The target is the bacterial protein CalR8: MHIDAFQTLADPTRRRIVETLRRGERQVGDIVEEAGVHQSGVSRHLRILHESGFVSVRPDGQRRLYSLKPEPFQELDAWLSPYRKLWEERLDRFGAALEQRQKQKNKK

The starting binder is a nanobody, numbered sequentially along its chain: QVQLQQSGGGLVQAGGSLRLSCAASGRTDDIFAVGWFRQAPGKEREFVGGIHFLDSDTTYADSVRGRFTISRDDAKATVYLQMNSLKPEDTAVYYCATDLRDTGSYRPSAYDIWGQGTQVTVSS

This is the structural model for those sequences.
């Protein structure tokens, strides 16, 4: 699942589409304009994004609205979690040092 | 480029059935949807129904809902219009068209590439 997410996002056009949809639902004309992508190939990219679980589509009258789904981002976040420990321990030690300085400063 | 080859059509008695085909070739990955339209003599083209390729959602004009069914070959960009319970009022030239921009419009102007059309004649 998360390997598919990396492959999906490796394409810069698909990244631009995802970044555009982060701001809210869009129809294709808005995606083309706001993401600066070519009209040709947008259908293929949206199909790939839809099949990989990044994008959902819903009818809105005569038009289609595309939006992000949270699941693949939750998986990416989970993939990153063990790596955060590389720097979270440094931040904890830094925070503890600041708290000791504050307690010494605030002696009655 | 996208090209459309229509097939089917003809003369049928009221209550009969026909199946029209619309085969897309070329850059078929650019297609968002296929719409079916019809034009009777002296009238504007009117929307009959359509299918969106991403979710296979189908839409029909009220005049044909329940009688016409649109389907797609999963492995091909070929779309079918199954017309059942045909009426003389269904007599028209039928066109398939591709929406390459995902406009979602029922208007003919929203479609980019058109088939040549095929005559359907329903006799009473």
């Amino acid at each position: 699942m998360h390997i598919d997410a990396f492959q999906t996002l490796a394409d810069p056009t698909r990244r631009r589409i995802v970044e555009t949809l982060r701001r809210g639902e869009r129809q294709v004309g808005d995606i083309v304009e706001e993401a600066g992508v070519h009209q040709s190939g947008v259908s293929r990219h949206l199909r790939i994004l839809h099949e990989s679980g990044f994008v959902s589509v819903r009818p809105d009258g005569q038009r289609r609205l595309y939006s992000l789904k949270p699941e693949p981002f939750q998986e990416l976040d989970a993939w990153l979690s063990p790596y955060r420990k590389l720097w979270e321990e440094r931040l904890d030690r830094f925070g503890a040092a600041l708290e000791q300085r504050q307690k010494q400063k605030n002696k009655k | 480029q996208v090209q459309l080859q229509q097939s089917g059509g003809g003369l049928v008695q009221a209550g009969g059935s026909l199946r029209l085909s619309c085969a897309a070739s070329g850059r078929t990955d650019d297609i968002f949807a296929v719409g079916w339209f019809r034009q009777a003599p002296g009238k504007e083209r009117e929307f009959v129904g359509g299918i969106h390729f991403l979710d296979s959602d189908t839409t029909y004009a009220d005049s044909v809902r329940g009688r016409f069914t649109i389907s797609r070959d999963d492995a091909k960009a070929t779309v079918y219009l199954q017309m059942n319970s045909l009426k003389p009022e269904d007599t028209a030239v039928y066109y398939c068209a591709t929406d390459l921009r995902d406009t979602g419009s029922y208007r003919p102007s929203a479609y980019d590439i058109w088939g040549q059309g095929t005559q359907v004649t329903v006799s009473s």

All structures and binding outcomes described here are computed, not measured.

The first mutant carries D102E and G104R in the binder's CDR3. In the starting design, which serves as the reference, D102 rests against target V28 and hydrogen-bonds to target Y66, while G104 grazes target Q62 and R63. When binding is assessed, the mutant is predicted to bind far less strongly than the reference. It cannot be placed reliably on the target. A longer acid may misalign the hydrogen bond, or arginine may be repelled by target R63.

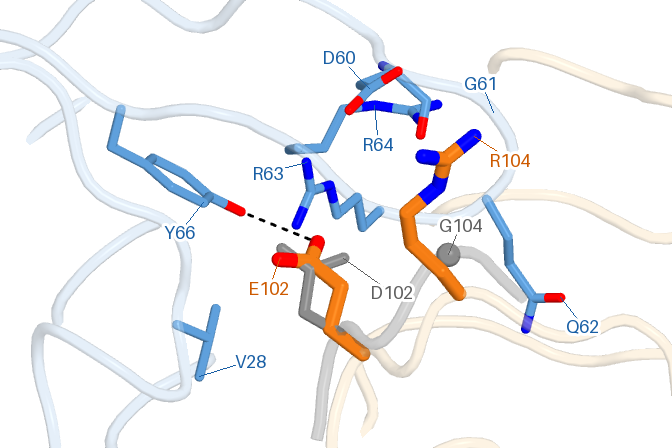
D102E and G104R near target V28, Q62, R63 and Y66, with old side chains gray, new ones orange and target residues blue. Here and below, any dashes link polar atoms that lie close in one sampled model; the text follows the consensus of the predictions, so the two can differ.

T103Y and G104A alter neighboring CDR3 residues that only brush target Q62 and R63. With these substitutions, the binder is expected to bind about as before, and neither is kept. Both new residues remain in marginal contact, which may explain the tolerance. Elsewhere, binder L54 gains contact with target R47, and binder Y106 loses its packing against target Q62.

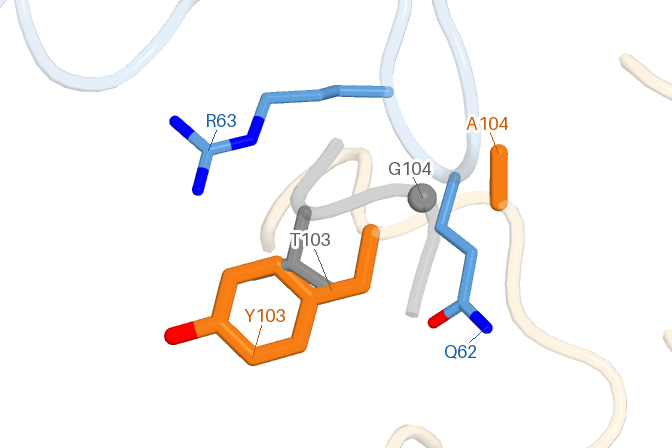
T103Y and G104A beside target Q62 and R63.

The next mutant pairs G104A with F32I in CDR1, where the phenylalanine lies against target V28, V42, S43 and L46. Compared with the reference, its predicted binding is far weaker, and no dependable binding mode emerges. Since G104A is tolerated alongside T103Y, F32I is the likelier cause: a branched aliphatic side chain may fit this largely nonpolar patch less well than a flat ring.

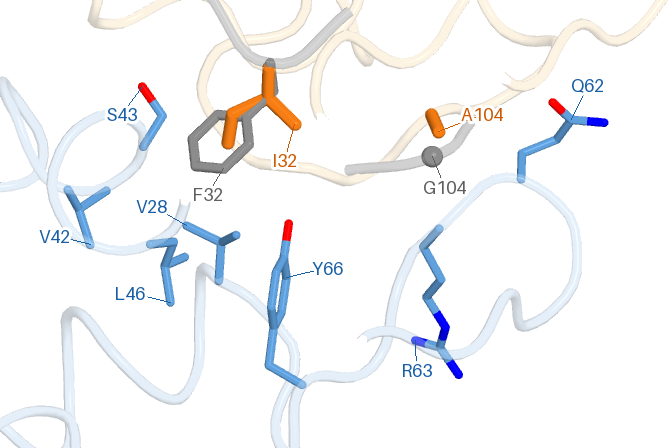
F32I and G104A with target V28, V42, S43, L46 and Q62.

L54R in CDR2 is combined with G104I at the lightly engaged CDR3 site. Binder L54 nestles among target L46, H50, V57 and Y66. Following these substitutions, the target is predicted to be bound much worse than by the reference. The new contacts are uncertain. Burying a long, charged side chain among nonpolar and aromatic residues is probably costly, although I104 may contribute.

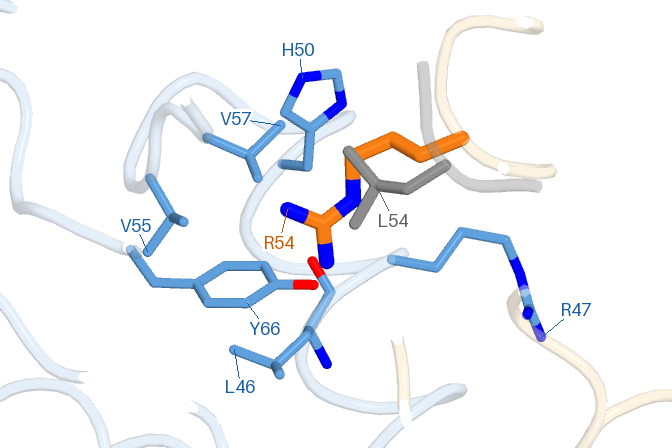
L54R among target L46, H50, V57 and Y66.

L54W alone replaces the same leucine, between target L46, H50, V57 and Y66, with a large aromatic residue. In the computed assessment, this mutant binds far less strongly than the reference. Its position on the target is unresolved. Hydrophobicity alone appears insufficient here, and the indole may exceed the available space.

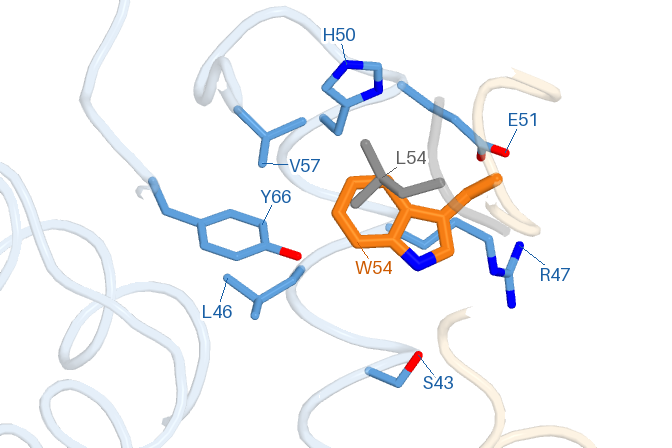
L54W with target L46, R47, H50, V57 and Y66.

F32P exchanges the CDR1 ring that covers target V28, V42, S43 and L46 for proline. With F32P, the binder is expected to bind less avidly than the reference. No trustworthy complex is obtained. Proline offers less packing surface and restricts the backbone, either of which could account for the loss.

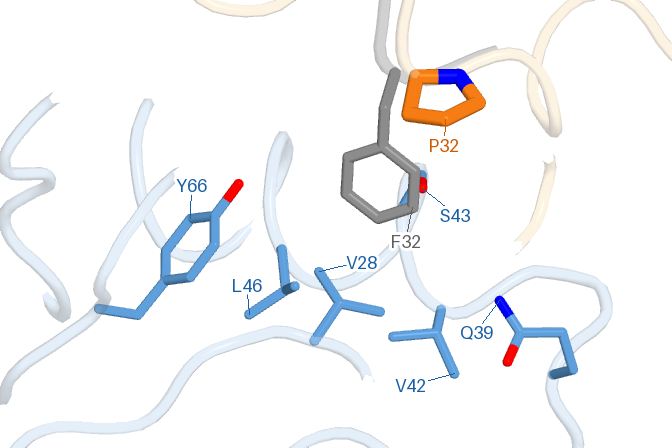
F32P facing target V28, V42, S43 and L46.

F32M and L54G change two hydrophobic binder residues that share contact with target L46, the first also reaching V28 and the second V57. Against the reference, the modelled binding is much weaker, with no settled orientation. Flexible methionine may substitute poorly for the ring, and glycine removes a packing side chain altogether, but the effects cannot be separated.

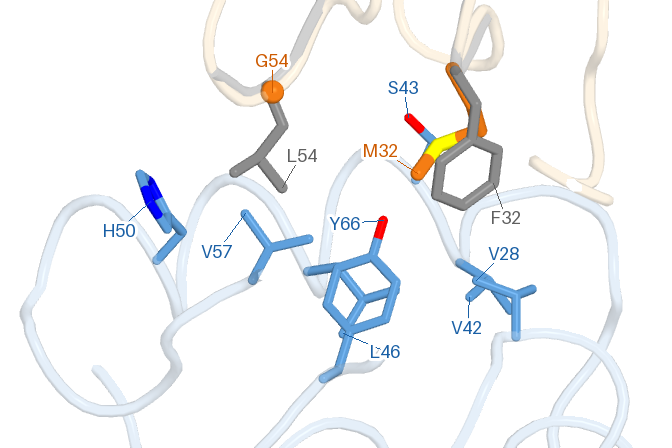
F32M and L54G around target V28, L46, H50 and V57.

R101D reverses the charge of a CDR3 residue that only skims target V28 and Q39. Following R101D, the target is expected to be bound worse than by the reference. D101 touches the same residues just as lightly, and the backbone of binder I31 gains a hydrogen bond to target R47. These contacts do not explain the decline.

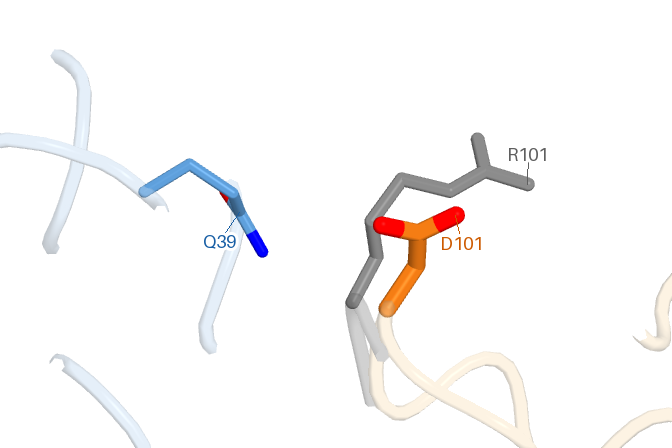
R101D next to target Q39.

H52E and D55E both fall in CDR2. Binder H52 leans on target R64, while D55 forms a salt bridge with that arginine and contacts target V57. Assessed for binding, the mutant is predicted to hold the target far less strongly than the reference does. Its contacts cannot be assigned. Added negative charge near target R64 is apparently not enough, perhaps because side-chain shape and reach also matter.

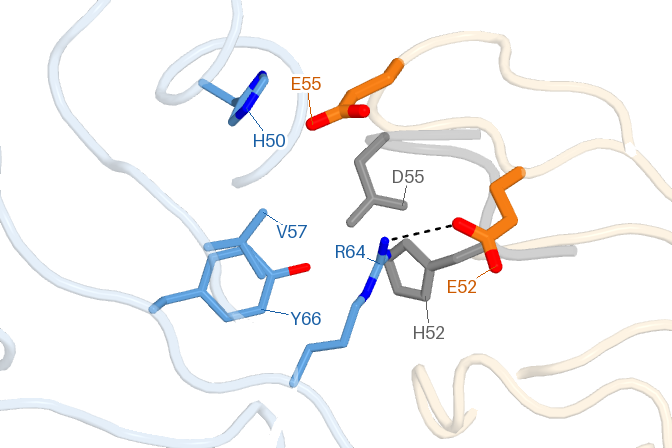
H52E and D55E near target V57 and R64.

L54N is combined with D102E. Both original binder residues meet target Y66, the leucine by packing and the aspartate by a hydrogen bond. With this pair, the binder is predicted to bind far less avidly, and it finds no well-defined placement. D102E recurs from the first mutant, suggesting that the extra methylene is unfavorable, but the polar amide at 54 could equally be responsible.

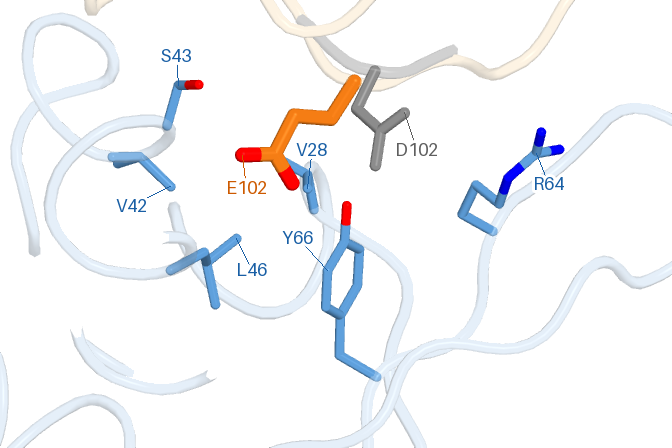
D102E with target V28, R64 and Y66.

L100I and D102L alter CDR3, where the L100 backbone hydrogen-bonds to target Q39 and D102 engages target V28 and Y66. Relative to the reference, computed binding is far weaker. The bound geometry is unclear. Leucine resembles aspartate in shape but cannot accept a side-chain hydrogen bond from target Y66, a plausible cause, though L100I is not tested separately.

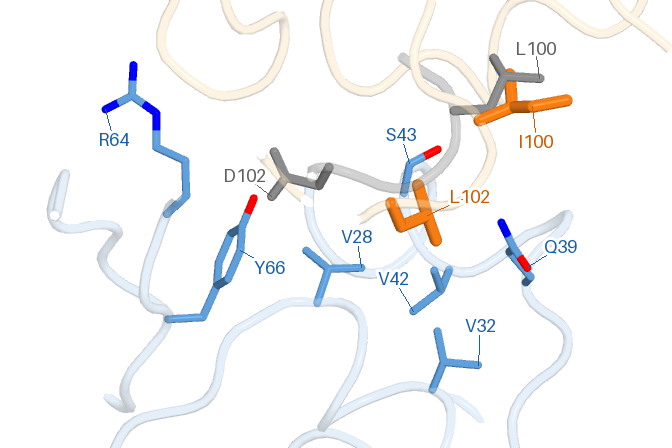
L100I and D102L near target V28, Q39 and Y66.

L54T puts a small, hydroxyl-bearing residue in place of the leucine that contacts target L46, H50, V57 and Y66. Following L54T, the target is predicted to be bound better, and this mutant becomes the reference. T54 still packs against target H50, V57 and Y66, and adds hydrogen bonds to Y66 and, through its backbone, to H50. Threonine probably suits this partly polar site by combining compact packing with hydrogen bonding.

The wider interface also shifts. Binder D55 meets target H50, framework D74 forms a salt bridge with target R47, and binder T103 makes a main-chain hydrogen bond with target R63. In exchange, binder D30 loses its hydrogen bond to target S40, F32 its contact with target L46, and D55 its salt bridge to target R64.

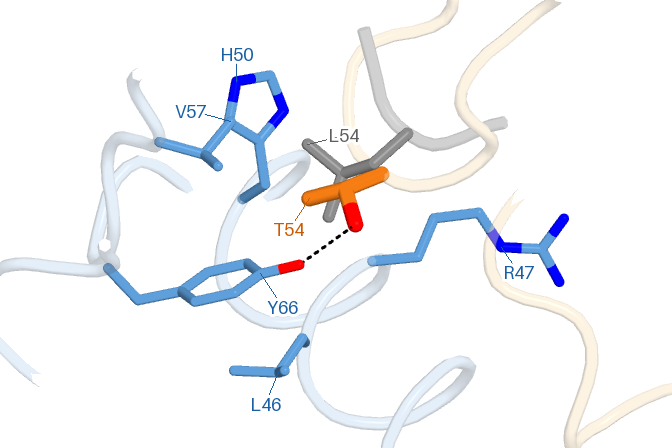
L54T among target L46, H50, V57 and Y66.

F53H and D55L flank binder T54. F53 makes only glancing contact with target R47, whereas D55 lies against target H50 and V57. On assessment, the mutant is predicted to bind far less strongly than the reference. It lacks a reliable bound arrangement. Leucine may be a poor replacement for an acid near this basic surface, or F53 may help shape CDR2.

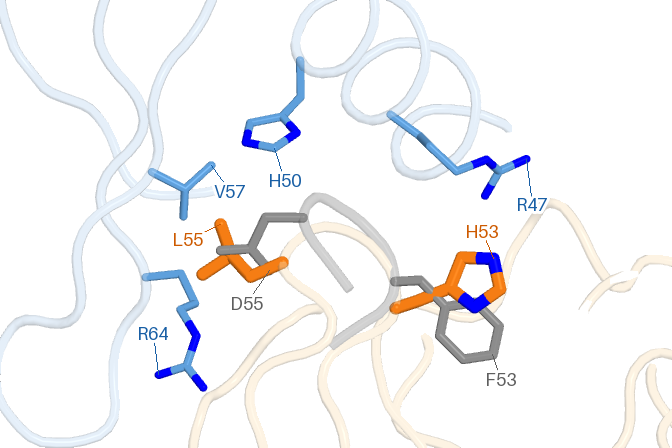
F53H and D55L beside target R47, H50, V57 and R64.

H52Q and T54F replace CDR2 residues that both pack and hydrogen-bond, H52 with target R64 and T54 with target H50 and Y66. With these substitutions, the binder is expected to bind less avidly. F54 spreads across target L46, H50, V55, S56, V57 and Y66 without threonine's hydrogen bonds, and Q52 scarcely reaches target R64. Binder D55 also loses contact with target V57, and T103 its bond to target R63. Broader packing seemingly fails to repay these losses.

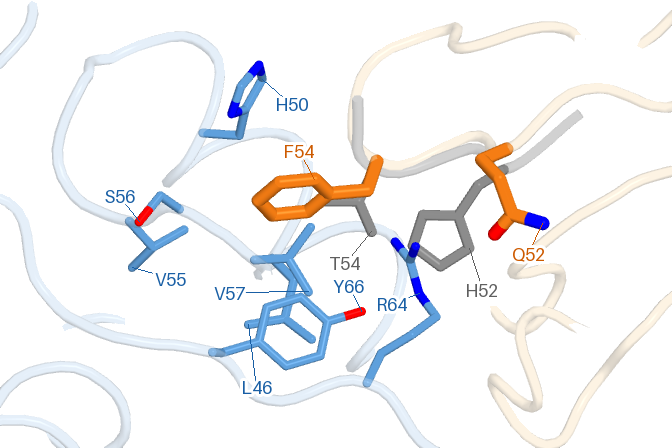
H52Q and T54F with target H50, V57, R64 and Y66.

D30P and F32L lie in CDR1, where D30 hydrogen-bonds to the backbone of target G41 and F32 now rests on target V28 and S43. Set against the reference, the mutant has far weaker predicted binding. No credible docking arrangement results. Proline removes the carboxylate and may distort the loop, while leucine may not reproduce the aromatic packing.

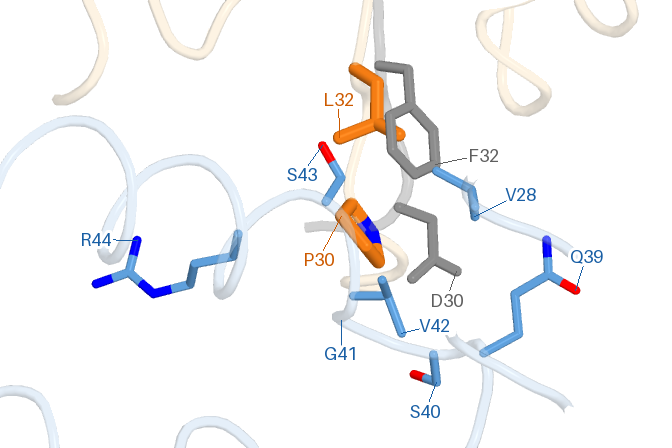
D30P and F32L near target V28, G41 and S43.

T103Q and Y111F modify CDR3. Binder T103 shares a main-chain hydrogen bond with target R63, and Y111 has no persistent target contact. Following these substitutions, the target is expected to be bound better, and both join L54T in the reference. Q103 only brushes target Q62 and R63, F111 remains unengaged, and binder T54 gains packing against target L46. That packing may help, but the contacts at the substituted positions do not explain the gain.

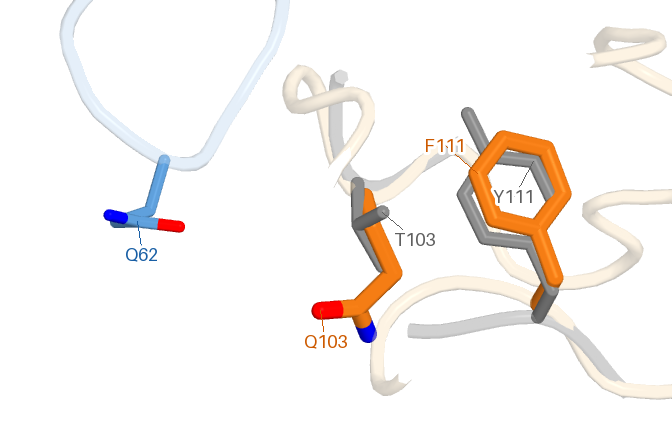
T103Q and Y111F, shown with target Q62.

G104A and S105G shift a glycine along CDR3. Binder G104 skims target G61 through R64, and S105 grazes target Q62. When binding is computed, the mutant binds more strongly than the reference and replaces it. A104 packs against target P59, Q62 and R63 and forms a main-chain hydrogen bond with Q62, while G105 makes no lasting contact. Salt bridges appear from binder D29 to target R44 and from binder D102 to target R64. Binder R107 meets target Q62, and binder D74 no longer sits near the like-charged target E51. Because G104A brings no gain alongside T103Y, the alanine may need the adjacent glycine, or the substitutions already retained, to settle against the target.

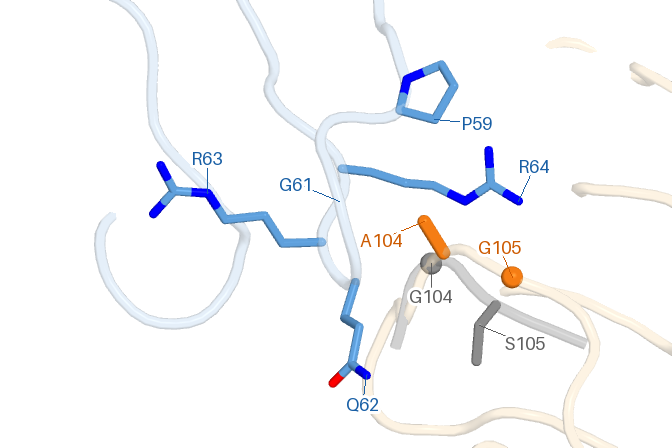
G104A and S105G beside target P59, Q62 and R63.

D29S and T54D remove an acid from CDR1 and add one to CDR2. Binder D29 holds target R44 through packing, a salt bridge and a main-chain hydrogen bond, while T54 engages target L46, H50 and Y66. With this pair, the binder is predicted to bind far less avidly, and the reference stands. The new contacts are indeterminate. Loss of the salt bridge and burial of a carboxylate beside target L46 are both plausible causes.

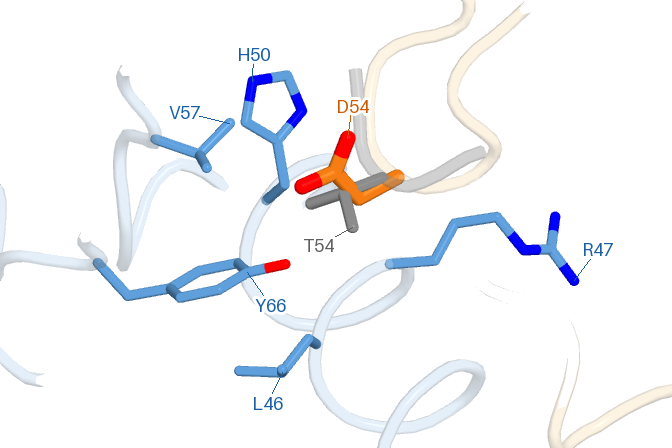
T54D among target L46, H50, V57 and Y66.

The best design carries L54T, T103Q, G104A, S105G and Y111F, and is predicted to bind far better than the starting nanobody, through a confidently modelled interface: QVQLQQSGGGLVQAGGSLRLSCAASGRTDDIFAVGWFRQAPGKEREFVGGIHFTDSDTTYADSVRGRFTISRDDAKATVYLQMNSLKPEDTAVYYCATDLRDQAGYRPSAFDIWGQGTQVTVSS

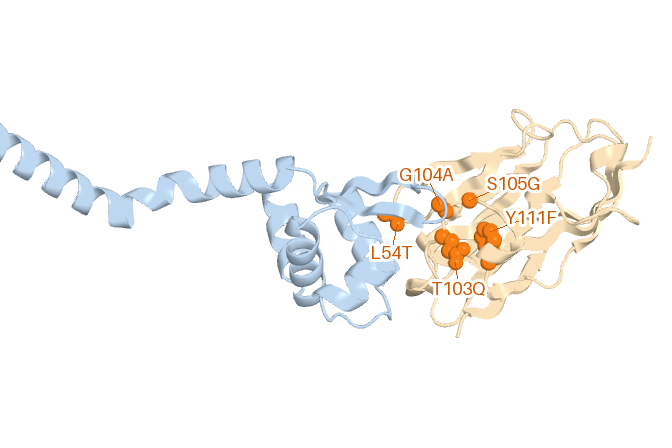
The final complex, with the target pale blue, the binder pale orange and side chains that differ from the start as orange spheres.

The predictions favor a binder that meets CalR8 with closely fitted side chains from every CDR. In CDR1, they favor phenylalanine at 32 against target V28, V42 and S43, with aspartate at 29 paired to target R44. Binder R27, D30 and I31 add hydrogen bonds to target S40, G41 and S43, respectively. In CDR2, the clearest preference is for threonine at 54, small and uncharged, packing and hydrogen-bonding at target H50 and Y66. It is supported by histidine at 52 against target R64 and aspartate at 55 against target H50 and V57. In CDR3, the favored arrangement has a short acid at 102 linking target R64 and Y66, and alanine at 104, followed by glycine, against target P59, Q62 and R63. Binder R107 bonds to target Q62, and framework D74 pairs with target R47.

Single substitutions argue against proline at binder position 32, tryptophan at 54 and aspartate at 101. Less directly, paired substitutions suggest avoiding aliphatic replacements at 32, charge or loss of the side chain at 54, and a longer or nonpolar residue at 102. Although the target surface is rich in arginine, the predictions favor keeping well-placed acids over simply adding negative charge.